Engineer: The target is a TlpA family protein disulfide reductase from Gammaproteobacteria, possibly one domain of it: MNRLLRPVVPMLLFACCVAQPVVAEPADFTLQDLSGKPVSLSDFRGRWVVVNFWASWCSPCVREIPELVTFQSNHPDVRVIGINFEEGSARDAAEFLRPFAVNFPNLKIGSMPLAPFEPLEGLPTTAIVDPDGEMVERYLGPMNAANLAATLARHADRSGGPE

Engineer: The binder is a nanobody, and the starting design is: QVQLQESGGGLVQAGGSLRLSCTTSGLTFRNYVLSWFRQAPGEEREFVGAIITGGGRTDYADSVKGRFTISRDNAKNTFYLQMNSLKTEDTAVYYCAARELESVVFFGNPEYWGQGTQVTVSS

The two are predicted to dock like this:
């Protein structure tokens, strides 16, 4: 009767290594960058993507821009994408960004809501998209570079993927 | 000073249409959430709809979706509520309101209010 206790631990480890659920609807959109070139979220499959919704009238968005520049510099394997979420031209957004020397693409919001990211409750809004195109987090409010890095590390550890 | 004034209220038959105007001064539409509220007798003031900066995003109460449309004319410092397929339950005092977009959230308590305009829908 003492021989039935042997296999418990190895079976639990195999269960923990089962493949993650397949996302039913990978996130995608195609928007123009500030020069009018089309950019698709699906162009970045295989990478972690940080999607940041911002506007020039949004003071906390503007304060966050240098933190996003720092984050992108320190994480070249991650893609930061800014989405200018305001009325006005792509030219106006590009002129606004010039003094910030941004090192990531910025796209102009279109007329079609971007599922699953919208509706937004406010700005700035930052979404984390995994390498398979699944939105794994959406955060309202400014982030600094360190908090953003910690957030990505937490999701990467859960998925078992490389950072 | 931010000031808002509604106009265009009145009596209309059920199924009819009416357009309300809100004339504004002292604000820039790029920096504000512009909204409409209504209050029926004995009821609390309720949200009707708003227009948010960013590609023409709008939000409406479920009771008015598909019937009411918010628009604006920046040159006239005016925004509108187009009300179609009016029902007797749409009878209320309608208020325009504004909130500055320096907050993190789009929707919150408006800072500025108009005086209200009566809309009466008869059967």
């Amino acid at each position: 009767m003492n021989r039935l206790l042997r296999p418990v631990v190895p079976m639990l480890l195999f269960a923990c290594c089962v493949a993650q659920p397949v996302v039913a609807e990978p996130a995608d959109f195609t928007l123009q960058d500030l020069s009018g070139k089309p950019v698709s979220l699906s162009d970045f499959r295989g990478r972690w993507v940080v999607v940041n919704f911002w506007a020039s009238w949004c003071s906390p968005c503007v304060r966050e821009i240098p933190e996003l520049v720092t984050f992108q510099s320190n994480h070249p394997d991650v893609r930061v994408i800014g989405i200018n979420f305001e009325e006005g031209s792509a030219r106006d957004a590009a002129e606004f960004l010039r003094p910030f020397a941004v090192n990531f693409p910025n796209l102009k919001i279109g007329s079609m809501p971007l599922a699953p990211f919208e509706p937004l409750e406010g700005l700035p809004t930052t979404a984390i998209v995994d390498p398979d195109g699944e939105m794994v987090e959406r955060y309202l409010g400014p982030m600094n570079a360190a908090n953003l890095a910690a957030t990505l590390a937490r999701h990467a550890d859960r998925s078992g993927g490389p950072e | 000073q931010v000031q808002l004034q509604e106009s265009g209220g009145g009596l209309v038959q059920a199924g009819g249409s009416l357009r309300l105007s809100c004339t504004t001064s002292g604000l820039t539409f790029r920096n504000y959430v512009l909204s409409w509220f209504r209050q029926a007798p004995g009821e609390e003031r309720e949200f009707v709809g708003a227009i948010i900066t960013g590609g023409g995003r709008t939000d409406y109460a479920d009771s008015v979706k598909g019937r009411f449309t918010i628009s604006r004319d920046n040159a006239k410092n005016t925004f509108y509520l187009q009300m179609n397929s009016l029902k007797t339950e749409d009878t209320a005092v309608y208020y325009c309101a504004a909130r500055e977009l320096e907050s993190v959230v789009f929707f919150g308590n408006p800072e500025y209010w108009g005086q209200g305009t009566q809309v009466t829908v008869s059967s």

Engineer: Where does it sit on the target?

Analyst: Mostly on target loops, with residues numbered sequentially along each chain, not by an antibody scheme. In CDR1, R30 forms a salt bridge with target E86. In CDR2, T53 lies against W57 and E86, while R57 contacts F85 and I109, pairs with E118, and hydrogen-bonds to the backbone of G110, S111 and M112. Framework R72 pairs with E87. In CDR3, L101 meets W57, V104 pairs backbone to backbone with L123 and rests on L140, and F106 fills a patch formed by F85 and L120 to L123, with a backbone hydrogen bond to E121. None of these nanobodies has been made or tested; the structures and the binding effects alike are computed.

Engineer: First mutant: N31→G/G55→V. N31, in CDR1, only grazes W57; G55, in CDR2, lightly touches E86, I109, G110 and S111. True or false: compared with the starting design, this pair changes binding to the target very little.

Analyst: False; predicted binding improves, and the mutant becomes the best design so far. V55 now rests on F85 and E86, and the backbone of G54 gains a hydrogen bond with E87's backbone. G31 has no lasting target contact. A greasy side chain against F85 probably helps, but the two substitutions aren't separated.

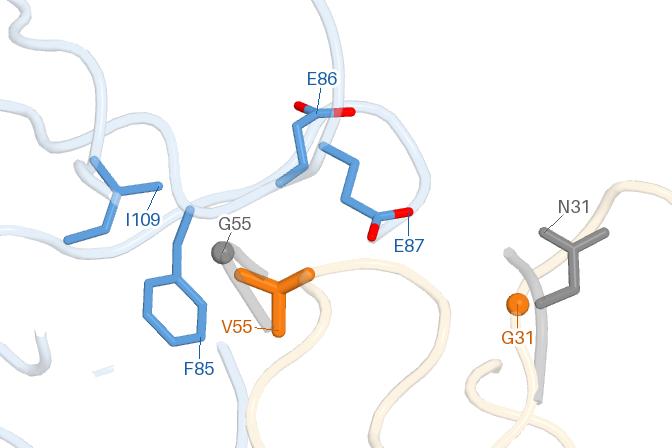
N31→G and G55→V near target residues F85, E86, E87 and I109, with the old side chains in gray, the new ones in orange and the target's residues in blue. Each close-up shows one of several predicted models, with close polar atoms joined by dashes; the description keeps to bonds found in a majority of the models.

Engineer: Next, F106→L in CDR3. F106 covers F85 and the L120 to L123 stretch, and its backbone bonds to E121. What's this substitution likely to do to binding?

Analyst: Likely diminish it, and by a large margin in the predictions. The model gives no trustworthy placement for L106, so its contacts can't be read. Leucine is greasy too, but smaller and not aromatic, so it probably fills this patch less well. F106 stays.

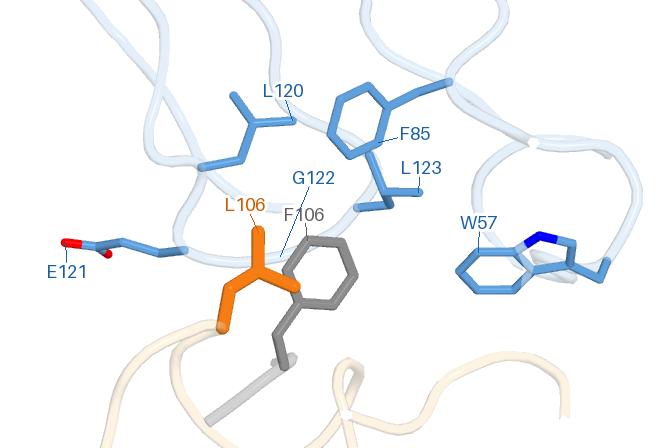
F106→L, with target residues W57, F85, L120, E121, G122 and L123.

Engineer: Then R57→Q in CDR2. R57 holds E118 by a salt bridge, lies on F85, and hydrogen-bonds to the backbone of G110, S111 and M112. Would you expect the swap to destabilise the binder–target complex?

Analyst: Yes, the complex is likely destabilised, with a large predicted loss. Q57 has no reliable modelled position. Glutamine is polar but uncharged, so it can't replace the salt bridge with E118, which is a likely part of the cost. R57 is kept.

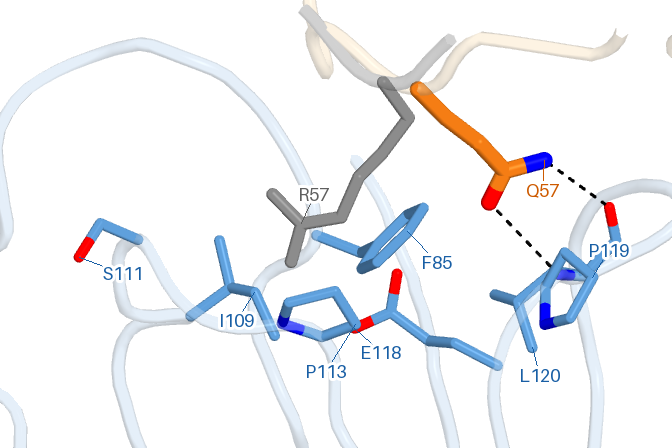
R57→Q, with target residues F85, I109, S111, P113, E118, P119 and L120.

Engineer: Now a CDR3 pair, L101→P/V105→T. L101 lies against W57, and V105 brushes E121, G122 and L140. Does this mutant make the binder–target association less stable?

Analyst: No, the association is predicted to become more stable, and the pair is carried forward. Yet P101 still meets W57, and T105 still brushes the same three residues. The contacts don't explain the gain, nor show which substitution brings it.

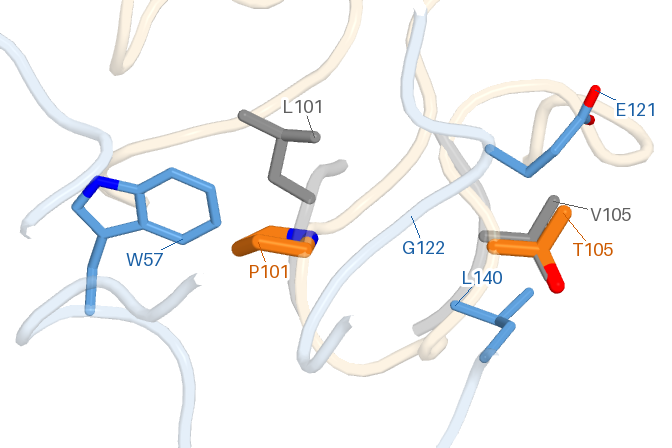
L101→P and V105→T, with target residues W57, E121, G122 and L140.

Engineer: V55→L returns to CDR2, where V55 rests on F85 and E86. True or false: compared with the best design so far, it changes binding very little.

Analyst: False; predicted binding deteriorates sharply. L55 touches the same two residues, but neighbouring R57 loses its hydrogen bond to the backbone of S111. The larger leucine may crowd this spot and disturb the arginine. V55 remains.

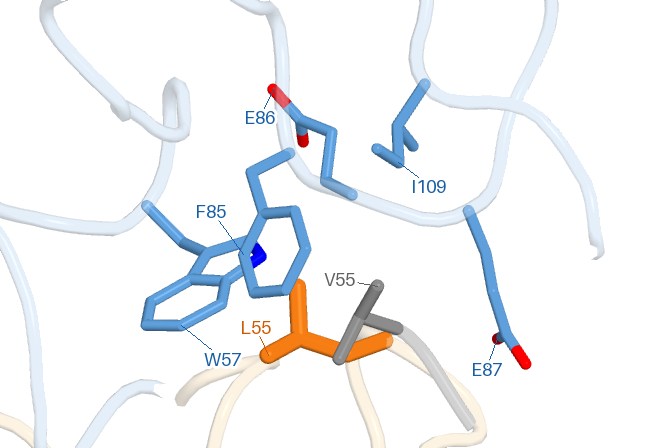
V55→L, with target residues W57, F85, E86, E87 and I109.

Engineer: R99→K is at the start of CDR3, where R99 has no lasting contact with the target. What's it likely to do to binding?

Analyst: Likely enhance it, according to the predictions, so K99 joins the best design so far. K99 doesn't reach the target either. The positive charge is kept, and nothing at the interface accounts for the improvement.

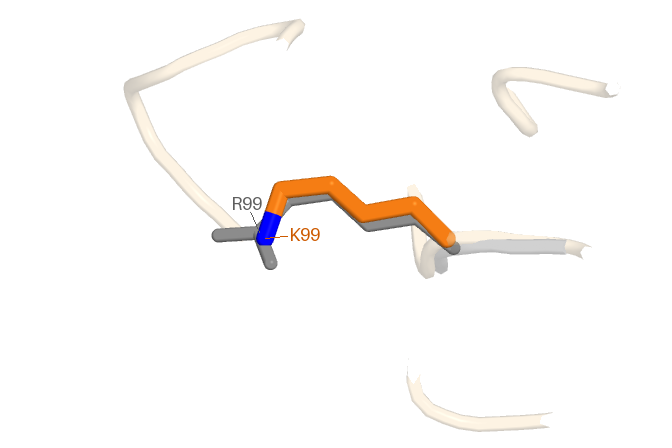
R99→K, with no target residue close enough to be drawn.

Engineer: The next mutant is R30→F/R57→N. R30 now hydrogen-bonds to S56, lies on W57 and pairs with E86. R57 lies on F85, pairs with E118 and bonds to the backbone of G110 and S111. Would you expect this to destabilise the complex?

Analyst: Yes, the complex is likely destabilised, with a large predicted drop. Neither new side chain can be placed with confidence. Both substitutions remove a positive charge facing a target glutamate, a plausible reason, though the mutant can't divide the blame. Both arginines stay.

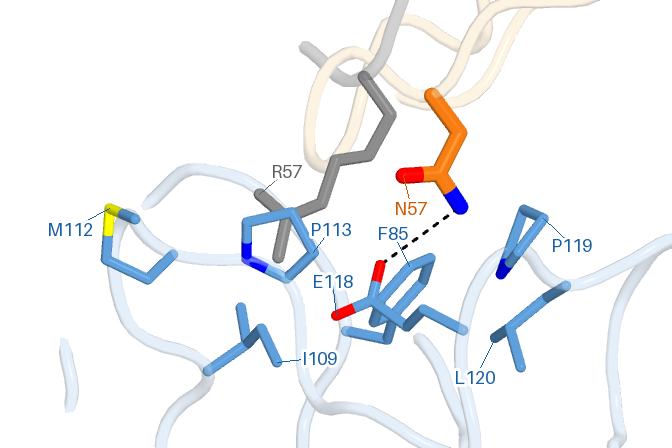
R57→N, with target residues F85, I109, M112, P113, E118, P119 and L120.

Engineer: Then G54→Y/F106→Y. G54 offers a backbone hydrogen bond to E87; F106 still covers F85 and L120 to L123. Does the pair make the association less stable?

Analyst: Yes, the association is predicted to become much less stable. The model is unsure where either tyrosine goes. Y106 stays aromatic but puts a polar hydroxyl into a largely greasy patch, and Y54 adds bulk where glycine had none. Either could hurt; the pair doesn't say which. Neither is kept.

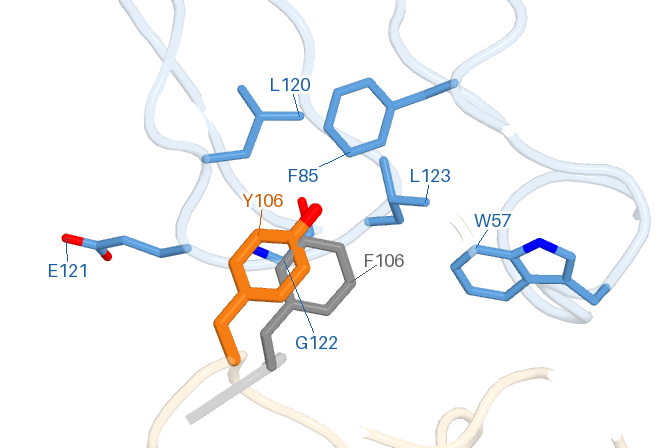
F106→Y laid onto the earlier design's pose, with target residues W57, F85, L120, E121, G122 and L123.

Engineer: V55→F/F106→S changes two residues that both contact F85. V55 also touches E86, and F106 spans L120 to L123. True or false: binding changes very little.

Analyst: False; binding deteriorates, and the predicted loss is large. No dependable pose emerges for F55 or S106. Serine is small and polar, a poor stand-in for phenylalanine on a greasy patch, while F55 is much bulkier than valine. Their shares can't be separated, and V55 and F106 stay.

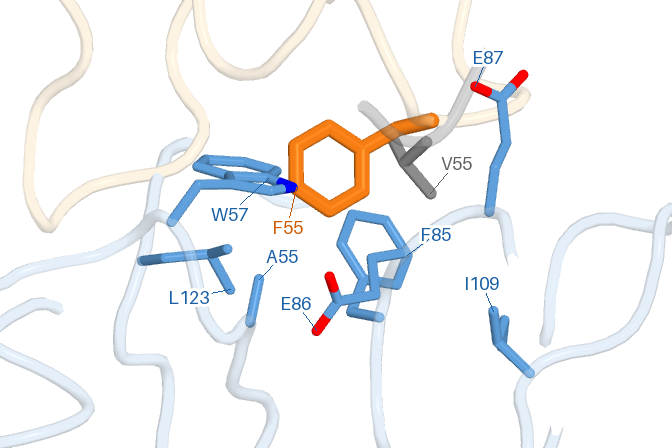
V55→F laid onto the earlier design's pose, with target residues A55, W57, F85, E86, E87, I109 and L123.

Engineer: R30→I stands alone this time. R30 bonds to S56, lies on W57 and pairs with E86. What's the substitution likely to do to binding?

Analyst: Likely diminish it; the predicted loss is plain, though not among the large ones. I30 keeps W57 company, and P101 gains contact there too, but isoleucine can't form the salt bridge with E86 or the hydrogen bond to S56. Losing those polar links probably outweighs the added greasy contact. R30 is retained.

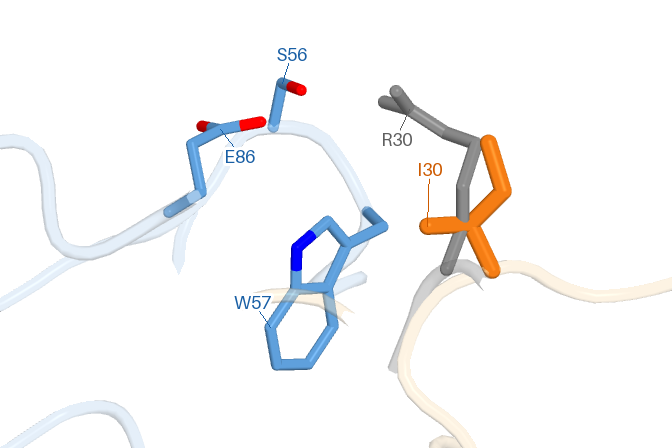
R30→I, with target residues S56, W57 and E86.

Engineer: I52→Y/T105→N joins CDR2 and CDR3. I52 grazes W57; T105 lightly touches E121, G122 and L140. Would you expect it to destabilise the complex?

Analyst: Yes, the complex is likely destabilised, and strongly so. Neither new residue has a clear modelled position, and the slight contacts of the old ones don't explain so large a loss. Both substitutions are dropped.

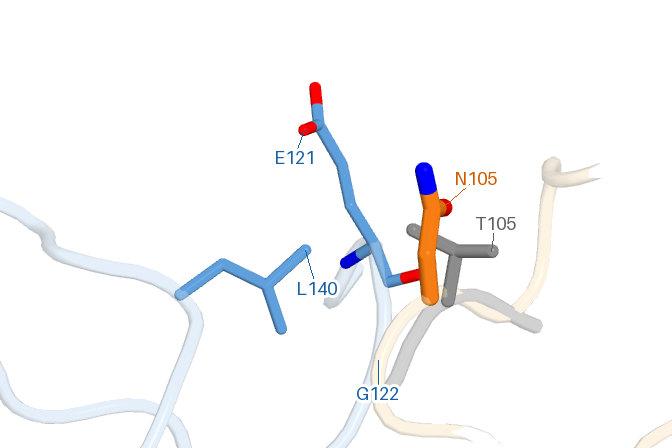
T105→N, with target residues E121, G122 and L140.

Engineer: G31→M puts a long, greasy side chain in CDR1, where G31 just grazes W57. Does it make the association less stable?

Analyst: Yes, the association is predicted to become far less stable, even though M31 lies squarely against W57. The extra contact evidently doesn't pay for itself. Bulk may be unwelcome here, but the contacts don't show why. G31 stays.

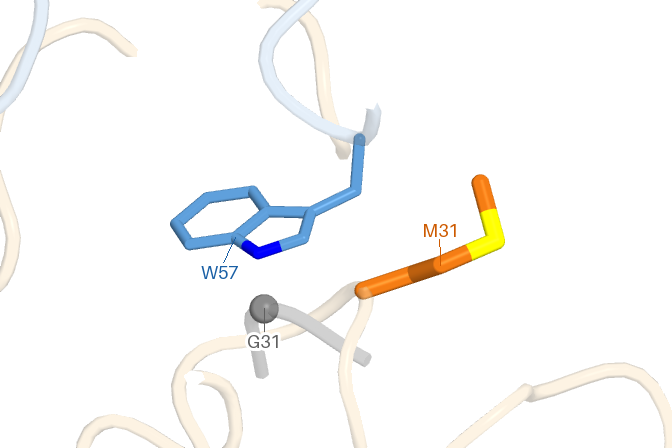
G31→M, with target residue W57.

Engineer: G31→T/T105→W revisits two positions. G31 grazes W57, and T105 brushes E121, G122 and L140. True or false: binding changes very little.

Analyst: False; predicted binding deteriorates heavily. T31 reaches W57, W105 lies on E121 and L140, and P101 also meets W57. Meanwhile R30 loses its hydrogen bond to S56 and its contact with W57. The new side chains may be displacing the arginine, but which one is unclear. The best design so far is unchanged.

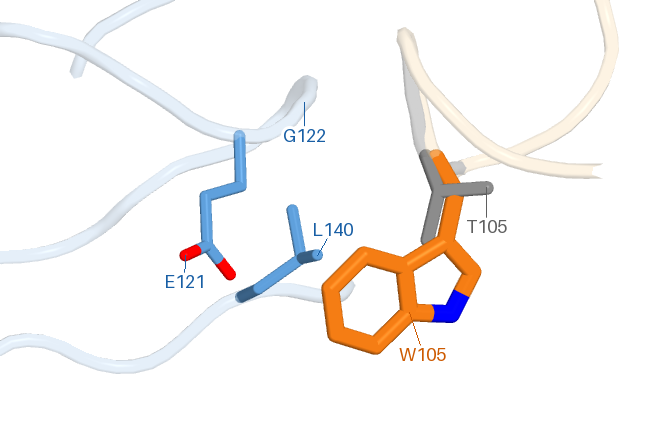
T105→W, with target residues E121, G122 and L140.

Engineer: T53→I/G54→N sits in CDR2. T53 now only grazes W57, while G54's backbone bonds to E87. What's the pair likely to do to binding?

Analyst: Likely diminish it, with a large predicted loss. N54 keeps the backbone bond and adds contact with W57; I53 shifts to a light touch on E87. R30, however, loses its hydrogen bond to S56. That may contribute, but it seems too little to explain the whole drop. T53 and G54 remain.

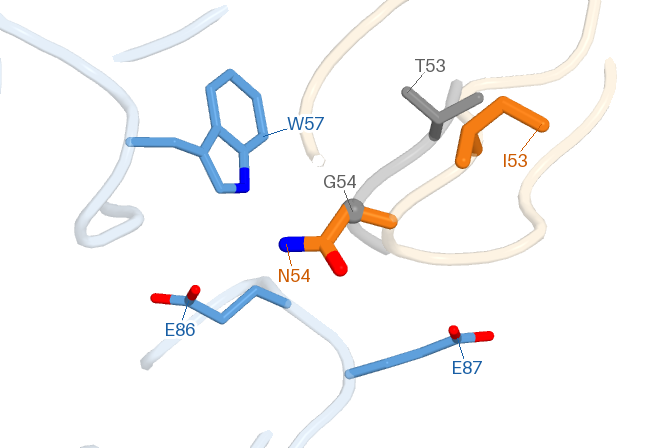
T53→I and G54→N, with target residues W57, E86 and E87.

Engineer: E100→D shortens an acidic CDR3 residue that makes no lasting target contact. Would you expect it to destabilise the complex?

Analyst: No, the complex is likely stabilised, and D100 is carried forward. It makes no target contact either. The negative charge is preserved, and the interface offers no explanation for the predicted gain.

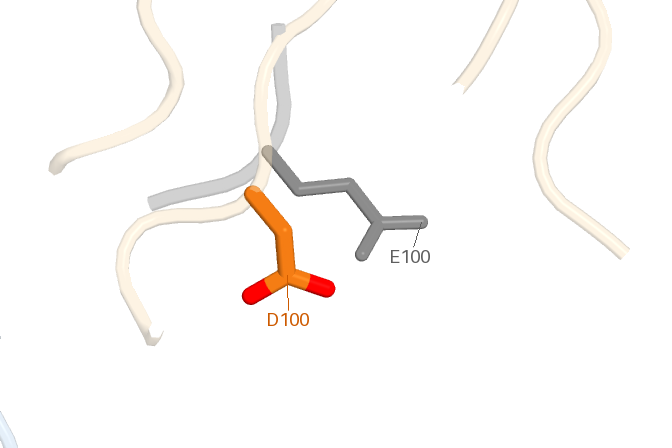
E100→D, with no target residue close enough to be drawn.

Engineer: Now R30→K/R57→H. R30 lies on W57 and pairs with E86; R57 lies on F85, pairs with E118 and bonds to the backbone of G110 and S111. Does this make the association less stable?

Analyst: Yes, the association is predicted to become much less stable. K30 still meets W57 but loses the salt bridge with E86. H57 still meets F85 but loses E118 and both backbone bonds. Histidine is shorter and usually carries little charge, so it probably can't do arginine's work. Both arginines stay.

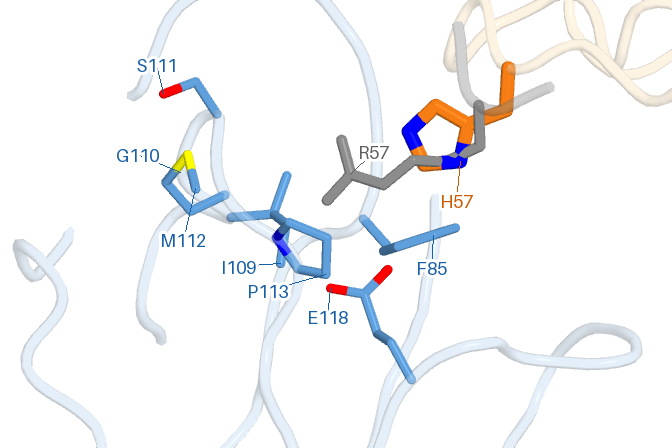
R57→H, with target residues F85, I109, G110, S111, M112, P113 and E118.

Engineer: R30→K comes again, now with G56→F in CDR2. R30 has the same W57 and E86 contacts, and G56 grazes E87. True or false: binding changes very little.

Analyst: False; predicted binding deteriorates, plainly but less drastically than in the previous mutant. K30 keeps W57 and again lacks the E86 salt bridge, while F56 lies on E87. An aromatic ring gains little from a charged neighbour, which may be part of it, but the two effects aren't separated. Neither substitution is kept.

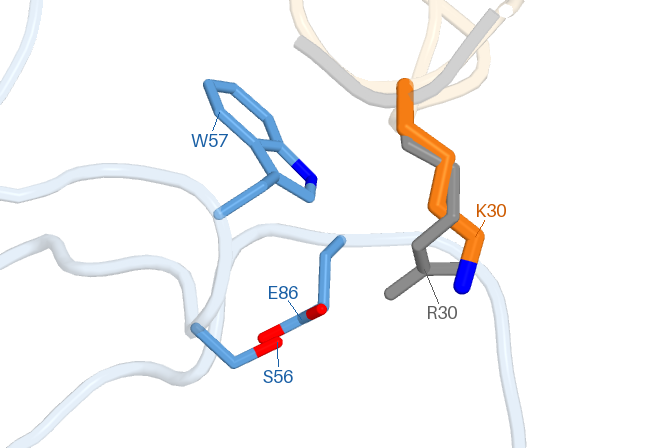
R30→K, with target residues S56, W57 and E86.

Engineer: So which design stands at the end?

Analyst: The one with N31→G, G55→V, L101→P, V105→T, R99→K and E100→D, predicted to bind far better than the starting design: QVQLQESGGGLVQAGGSLRLSCTTSGLTFRGYVLSWFRQAPGEEREFVGAIITGVGRTDYADSVKGRFTISRDNAKNTFYLQMNSLKTEDTAVYYCAAKDPESVTFFGNPEYWGQGTQVTVSS

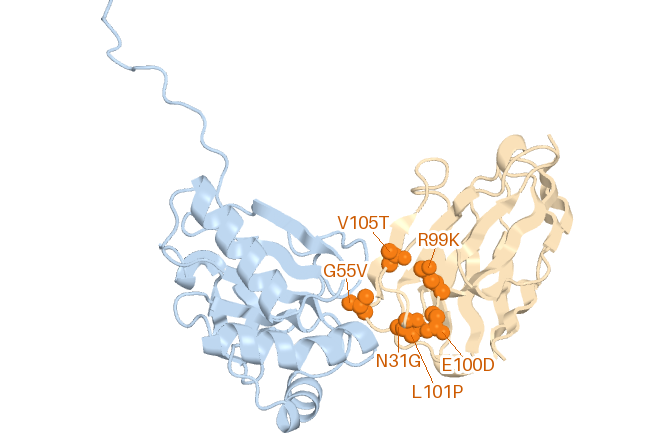
The whole final complex, with the target in pale blue, the binder in pale orange, and the side chains that differ from the start as orange spheres.

Engineer: What does this target want from a binder?

Analyst: The predictions favor arginine at 57, reaching E118 and the loop backbone at G110 and S111: glutamine alone fails badly, and asparagine and histidine fail in pairs. They favor arginine at 30, for W57 and E86. Isoleucine alone is worse, and lysine loses the salt bridge in both its pairs. Position 106 wants phenylalanine against F85 and L120 to L123; leucine alone is far worse, and tyrosine and serine fare badly in combination.

Position 55 suits a compact greasy residue: valine arrives in a winning pair, leucine alone costs a lot, and phenylalanine fails alongside a second change. Glycine looks best at 31, where methionine alone is costly despite touching W57. Glycine at 54 supplies a backbone bond to E87, though its replacements are tried only in pairs. In the final model, V104 also contacts L123 and L140, R72 pairs with E87, and E102 bonds to S59 and pairs with R63; none of these three is varied, so their importance is untested.

What to avoid is trading those charged links for greasy contact, or adding bulk merely to touch more of the target. The gains at 99 and 100, and from the 101 and 105 pair, are predicted without a visible cause, so they're worth keeping here but are weak grounds for a general rule.